Engineer: The target is a helix-turn-helix transcriptional regulator from Erysipelotrichaceae: MTQQKGGYMKVDVDKLNEEIQKKEWSINELAKHSGVDKSTISRLLNGRSCSVATAQSLVSALGISSKKAGSIFFGN

The starting antibody Fv, numbered sequentially along each chain, is: VH: QVQLVQSGAEVKKPGASVKVSCKAFGYTFTDYYMHWVRQAPGQGLEWVGWIDPDENLARYAQKFQGRVTMTRDTSISTAYMELSRLRSDDTAVYYCARGHGSASTDGGEYWGQGTMVTVSS VL: DIQMTQSPSSVSASVGDRVTIACQASQSVYRFLNWYQQRPGKAPQLLIYKATNLQSGVPSRFSGSGSGTDFTLTINSLQPEDFATYYCQQYLSLPYTFGGGTKLEIK

Here is the predicted structure of the unmutated complex.
């Protein structure tokens, strides 16, 4: 089993929520489409950082470009 | 300085349509969502919808779905809200409002002066 | 829809008083909450954004607190110009519902 050893990413929660609302998704629907636990998404919306793997899963589910993704999820 | 200027008051009969305009000044029009909020006489505020003028994408409160259309003309920095099949309980002041900074979907940092729409037989 | 319940619906107070207004969401809205002031016959004006941030140009006697479901607007040392109606609004999910308003009246 290979574990991701990437860093943690800070999150612009306002921009993240903007993309979720464009999809007209609830938080439950984001969890379903991304495979990220609802509890993890809730912690992000409360201002916690996330793993690179989590960020990648959310970016993929939301269908956002690499450039826009960098404005939402940004590193150390 | 940011300013939102709306079209003048309208008096309509039930069953008609109304189109309210909101011209934006003092900022890059396509960088911010435009929200529409209404207020019936003596009542509270009610969110109608928003438009992303860059993507030309709009979202509406479910109660207005099918009766409201939000559009824009980026060449004159103007947003529009059209409400069809009017009824007396659509009588309200209609406001446009621009979102706050990085949270552009929050809608409410700057407001137009309001447009009174009266629907009466 | 997320329901926003404001209390009280009206309050009577004197200049110099401290006033608190509560807003409760039917489910967590995290910090996606604004407060507005509306004077009679005028458009609303933003007071507080993201639950706790004071909008530029708003006097420091206004403050916002809370997150999740329970939010408070506080006015310290009430001034004559503060007699107005106050609304909270959530912007987590569509439709971006407002509270019912709190009318602040002079005693």
């Amino acid at each position: 089993m290979t574990q991701q050893k990437g860093g943690y990413m800070k999150v612009d929660v306002d921009k993240l929520n903007e993309e979720i609302q464009k999809k007209e998704w609830s938080i439950n629907e984001l969890a379903k489409h991304s495979g990220v636990d609802k509890s993890t998404i809730s912690r992000l919306l409360n201002g916690r950082s996330c793993s690179v793997a989590t960020a990648q899963s959310l970016v993929s589910a939301l269908g956002i470009s690499s450039k826009k993704a960098g404005s939402i999820f940004f590193g150390n | 300085q940011v300013q939102l200027v709306q079209s003048g008051a309208e008096v309509k009969k039930p069953g008609a349509s109304v189109k309210v305009s909101c011209k934006a000044f003092g900022y890059t029009f396509t960088d911010y969502y435009m929200h529409w909020v209404r207020q019936a006489p003596g009542q509270g505020l009610e969110w109608v919808g928003w438009i992303d003028p860059d993507e030309n994408l709009a979202r509406y409160a479910q109660k207005f779905q099918g009766r409201v259309t939000m559009t824009r003309d980026t060449s004159i920095s103007t947003a529009y809200m059209e409400l069809s099949r009017l009824r007396s309980d659509d009588t309200a002041v209609y406001y446009c409002a621009r979102g706050h900074g990085s949270a552009s979907t929050d809608g409410g940092e700057y407001w137009g002066q309001g447009t009174m729409v009266t629907v009466s037989s | 829809d997320i329901q926003m319940t404001q209390s009280p619906s009206s309050v009577s107070a004197s200049v110099g008083d401290r006033v608190t207004i509560a807003c409760q969401a039917s489910q967590s809205v995290y910090r996606f909450l604004n407060w507005y002031q509306q004077r009679p016959g005028k458009a609303p004006q933003l007071l507080i954004y993201k639950a706790t941030n004071l909008q530029s140009g708003v006097p420091s006697r206004f403050s916002g607190s809370g997150s999740g479901t329970d939010f408070t607007l506080t006015i310290n040392s009430l001034q004559p110009e503060d007699f107005a109606t106050y609304y909270c609004q959530q912007y987590l999910s569509l439709p971006y519902t407002f509270g019912g308003g709190t009318k602040l009246e002079i005693k």

Analyst: All structures and binding changes here are computed predictions, not observations.

Engineer: Tell me what VH A103→G does to affinity.

Analyst: Leaves it about unchanged, as modelled. Alanine and glycine both only graze target D14, so the methyl seems dispensable here. The start remains the working design.

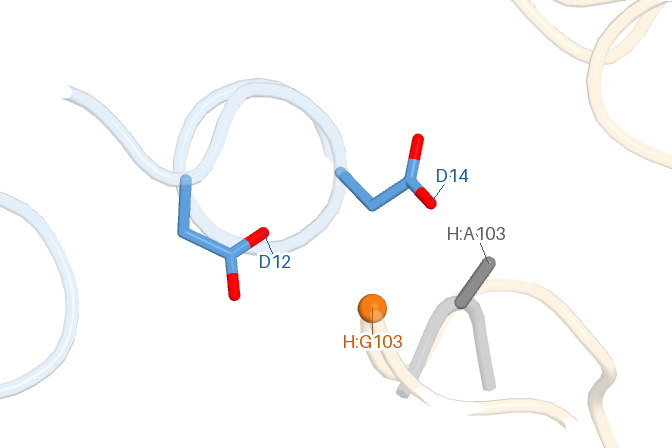
VH A103→G, with the old side chain gray, the new orange, and target D12 and D14 blue. Only one of the repeated predictions is pictured each time, with dashes for its possible hydrogen bonds; the text follows the consensus of the predictions, so the two can differ.

Engineer: Does VL Y30→D weaken or strengthen the association?

Analyst: Greatly weakens it, in the prediction. This CDR-L1 tyrosine hydrogen-bonds to target S42 and rests against S42 and L45. Aspartate yields no reliable pose; a short, charged group probably cannot replace the ring.

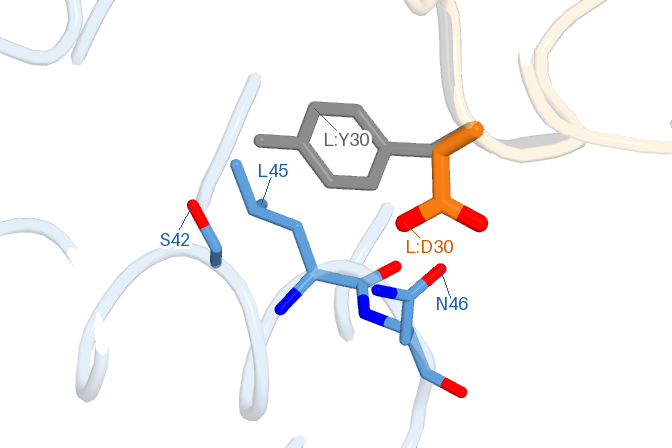
VL Y30→D, overlaid on the earlier pose, near target S42, L45 and N46.

Engineer: Would VL Y30→R/L94→V bind any differently from the working design?

Analyst: Yes, far more weakly, by prediction. VL L94 had a backbone hydrogen bond to target Q21, and this design cannot be placed confidently. Losing the tyrosine is a plausible cause, but neither replacement is isolated.

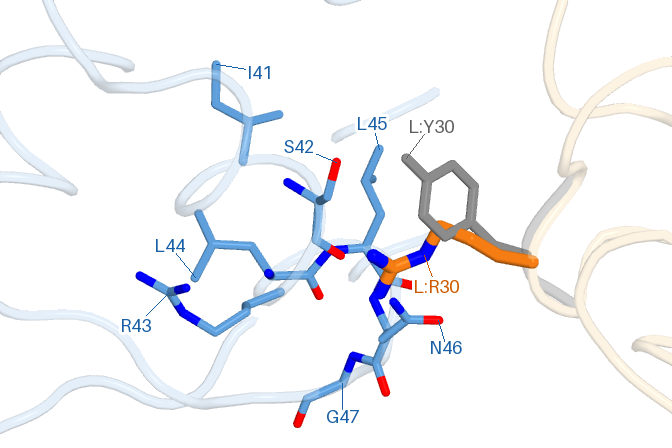
VL Y30→R, overlaid on the earlier pose, near target S42, L45 and N46.

Engineer: How's binding affected by VL F32→H?

Analyst: Negatively, as computed. Phenylalanine lies against target V13, N17 and L45. The more polar histidine may suit that largely greasy patch less well, though its placement is uncertain.

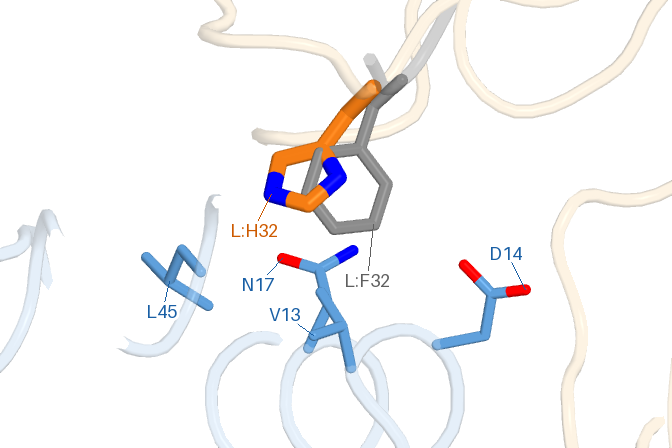
VL F32→H with target V13, D14, N17 and L45.

Engineer: Explain briefly how VH L57→Y/A103→N changes binding.

Analyst: It sharply erodes predicted binding. The leucine leaned on target K22, while the alanine hardly reached target D14. Without a dependable new pose, the contacts cannot assign blame.

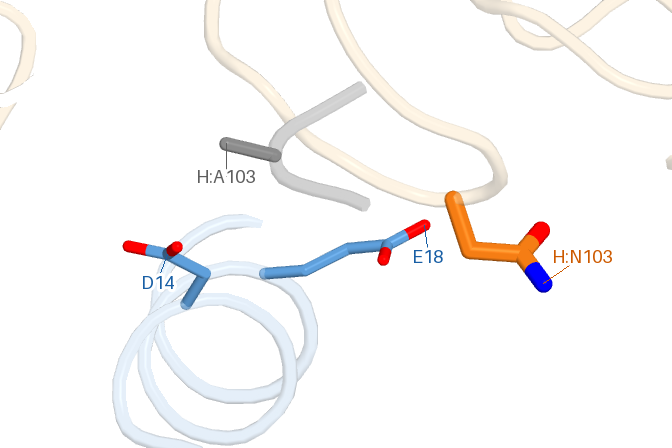
VH A103→N, overlaid on the earlier pose, near target D14 and E18.

Engineer: Does VH R59→E make this a weaker binder?

Analyst: Yes, a much weaker one is predicted. This CDR-H2 arginine forms a salt bridge with target E24 and hydrogen-bonds to the target K22 backbone. Glutamate gives no trustworthy pose, and probably forfeits both while repelling E24.

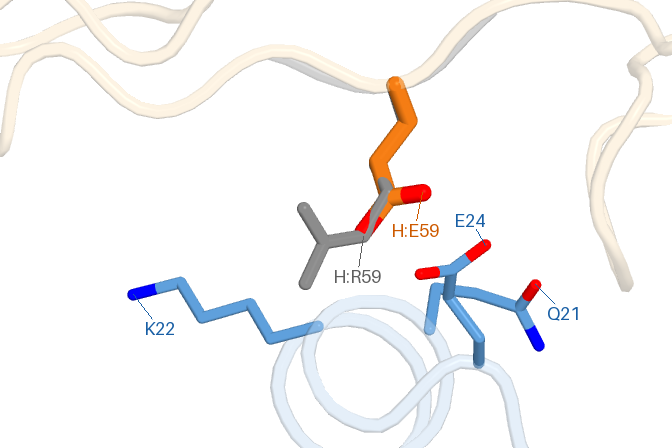
VH R59→E, overlaid on the earlier pose, near target Q21, K22 and E24.

Engineer: What does VH S102→N do to affinity?

Analyst: Essentially nothing, as computed. Either small polar residue merely brushes target K15. VL K50 loses its packing against target D14, apparently at little cost.

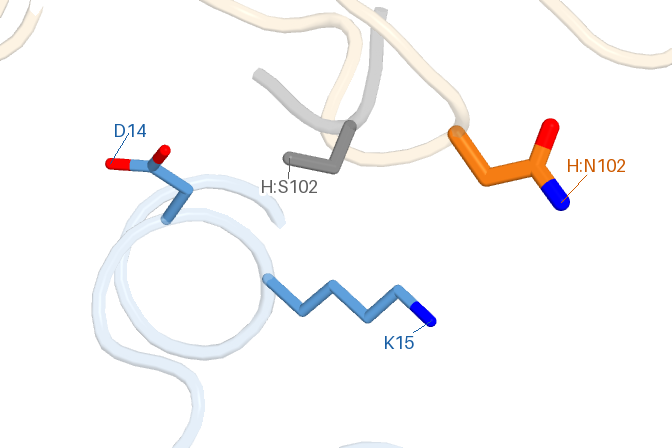
VH S102→N with target D14 and K15.

Engineer: Does VH Y33→W/S102→K weaken or strengthen the association?

Analyst: Strengthens it, by prediction, and this becomes the working design. Tryptophan gives up tyrosine's hydrogen bond to target E18 but lies against E18 and K22. The lysine skims target E18, and VH W50 and VL Y96 gain packing against target Q21. This comparison alone credits neither replacement.

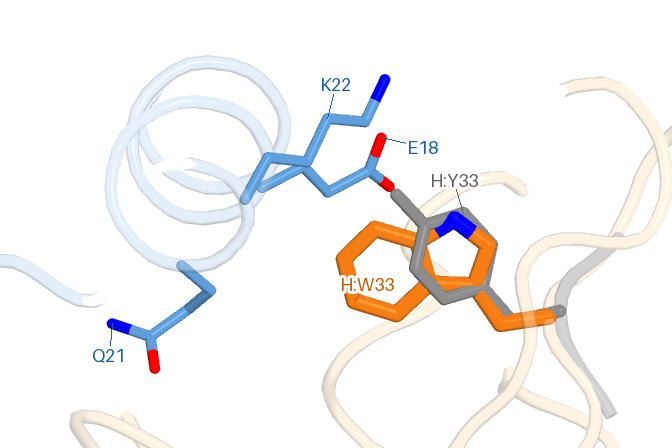
VH Y33→W with target E18, Q21 and K22.

Engineer: Would VH W33→Y leave it binding any differently?

Analyst: Yes, far more strongly, as modelled. Tyrosine in CDR-H1 trades packing against target K22 for its hydroxyl's bond to E18. VH W50 and T105 gain hydrogen bonds to target Q21, while VL L94 loses one. This new working design is simply the start plus VH S102→K, which isolates the lysine as beneficial. Attraction to target E18 might be why, but their slight contact doesn't establish that.

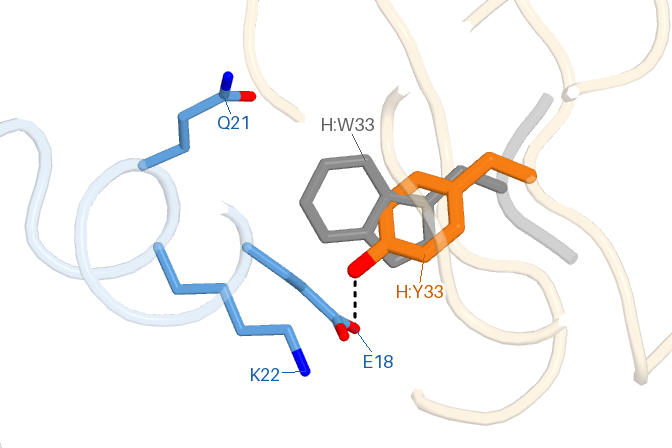
VH W33→Y with target E18, Q21 and K22.

Engineer: How's binding affected by VH A103→S/VL L92→M?

Analyst: Very negatively, in the prediction. Serine settles against target K15, which alanine only grazed. Methionine touches target N17 and I27 but lacks leucine's backbone bond to N17. VH W50 and T105 lose their bonds to target Q21. The added packing seems not to repay those losses, whichever replacement causes them.

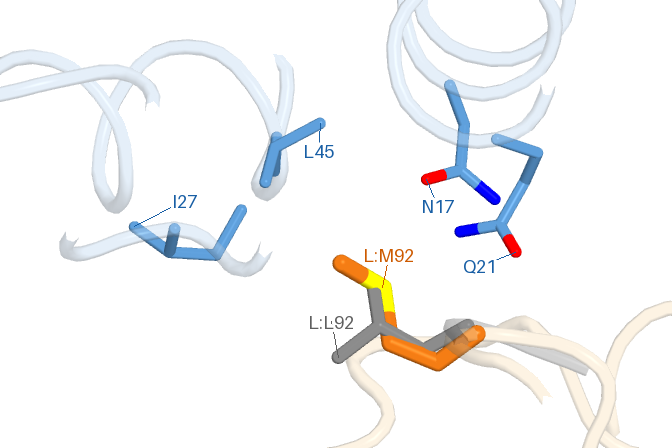
VL L92→M with target N17, Q21, I27 and L45.

Engineer: How does VH G101→K change binding?

Analyst: It erodes predicted binding. Glycine had no consistent contact, and lysine scarcely reaches target E18. VH Y33 and W50 lose their hydrogen bonds to the target, perhaps because a side chain here reshapes CDR-H3.

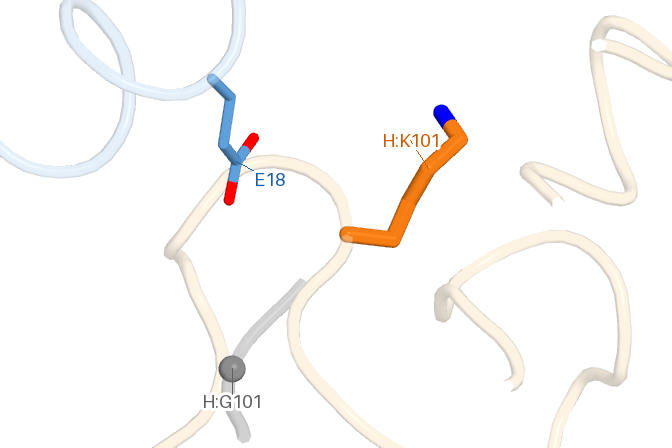
VH G101→K near target E18, with the old binder overlaid on the new pose.

Engineer: I wonder whether VH T105→A makes a weaker binder.

Analyst: Yes, far weaker, as computed. Threonine nestles against target E18 and Q21 and hydrogen-bonds to Q21; alanine only skims E18. VH W50 also loses its bond to Q21, and new bonds from VH Y33 and VL Y91 apparently cannot compensate.

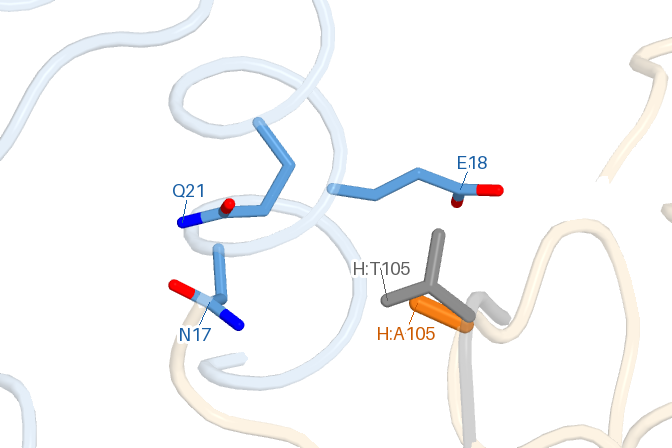
VH T105→A with target N17, E18 and Q21.

Engineer: Tell me what VH R59→T does to affinity.

Analyst: Lowers it steeply, by prediction. No reliable pose emerges. Since neutral threonine fares badly as glutamate does, losing arginine's reach and charge toward target K22 and E24 seems enough, even without repulsion.

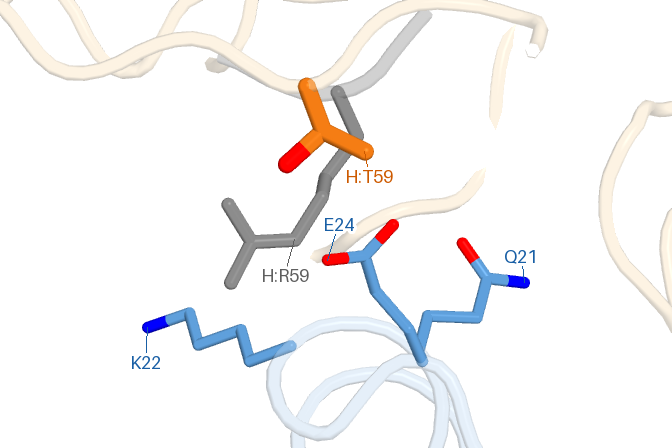
VH R59→T, overlaid on the earlier pose, near target Q21, K22 and E24.

Engineer: Does VH W50→T/A103→K weaken or strengthen the association?

Analyst: Greatly weakens it, as modelled. Threonine loses tryptophan's hydrogen bond to target Q21, and lysine hardly meets target E18. VH E55 loses its salt bridge and VH L57 its packing with target K22, although VH R59 gains a bridge to target E18. Either replacement could be responsible.

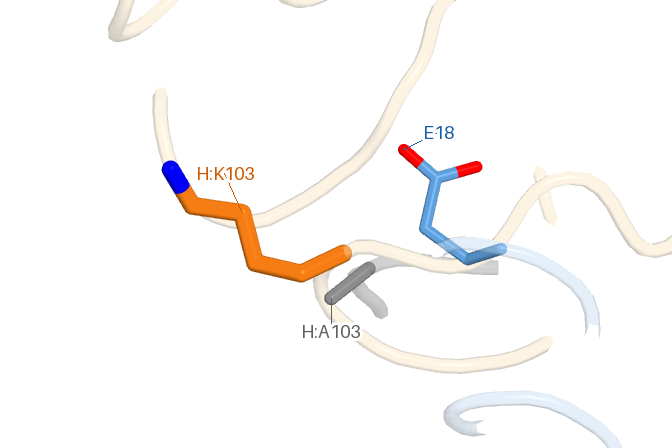
VH A103→K with target E18.

Engineer: Would VL Y30→D make the current working design bind any differently?

Analyst: Yes, far weaker binding is again expected. The pose is again uncertain, and the VH K102 gain apparently cannot cover for tyrosine's contacts with target S42 and L45.

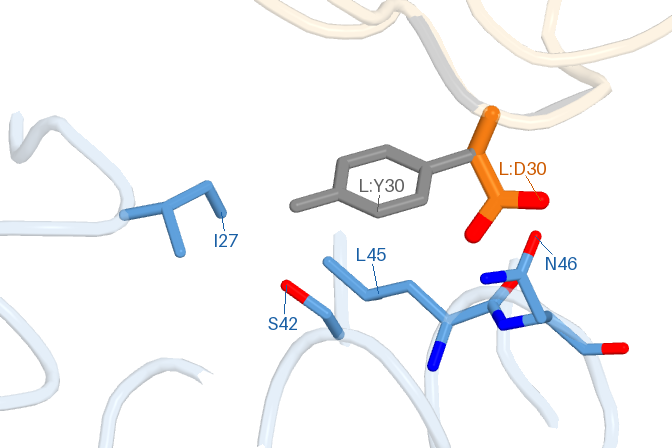
VL Y30→D, overlaid on the earlier pose, near target I27, S42, L45 and N46.

Engineer: How's binding affected by VH T105→S?

Analyst: Very negatively, by prediction. Serine keeps a hydroxyl yet holds no steady contact, and VH W50 loses its bond to target Q21. Taken with alanine, this suggests that threonine's methyl and hydroxyl are needed together.

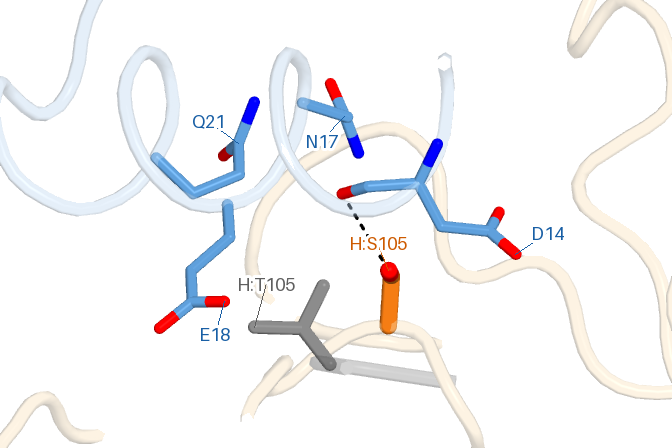
VH T105→S with target D14, N17, E18 and Q21.

Engineer: Explain how VH A103→G changes binding in this working design.

Analyst: It boosts predicted binding and is kept. Alanine only grazed target K15 and E18, whereas glycine's backbone hydrogen-bonds to E18. An unfavorable approach of VH D52 to that glutamate disappears, as does a VL R31 bond to the target N46 backbone. The same replacement was neutral earlier, so its benefit appears to depend on VH K102, perhaps through the loop's position.

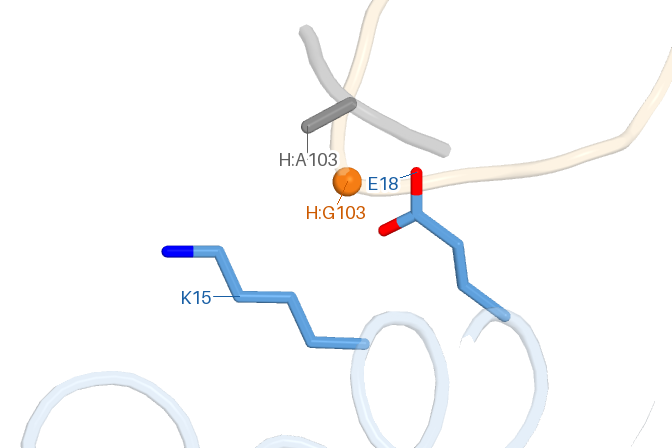
VH A103→G with target K15 and E18.

Engineer: Which design is best overall?

Analyst: The start with VH S102→K/A103→G, predicted to bind far better and with a confidently modelled interface: VH: QVQLVQSGAEVKKPGASVKVSCKAFGYTFTDYYMHWVRQAPGQGLEWVGWIDPDENLARYAQKFQGRVTMTRDTSISTAYMELSRLRSDDTAVYYCARGHGKGSTDGGEYWGQGTMVTVSS VL: DIQMTQSPSSVSASVGDRVTIACQASQSVYRFLNWYQQRPGKAPQLLIYKATNLQSGVPSRFSGSGSGTDFTLTINSLQPEDFATYYCQQYLSLPYTFGGGTKLEIK

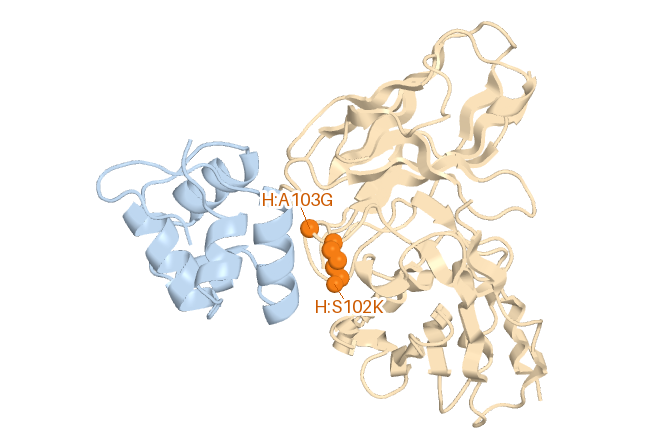
The final complex, with the target pale blue, the binder pale orange and VH S102→K/A103→G as orange spheres.

Engineer: What does this target want from a binder?

Analyst: The predictions favor hydrogen bonds around the target's helical E18 and Q21, from tyrosine at VH 33, threonine at VH 105 and probably tryptophan at VH 50, which is never replaced alone. They favor arginine at VH 59 for target K22 and E24, tyrosine at VL 30 for target S42 and L45, and a nonpolar ring at VL 32 against target V13. In CDR-H3 they prefer lysine at VH 102 between two glycines.

They argue against charged residues at VL 30, histidine at VL 32, lysine at VH 101, the bulkier tryptophan at VH 33, shorter side chains at VH 59 or 105, and extra packing that costs hydrogen bonds to target Q21.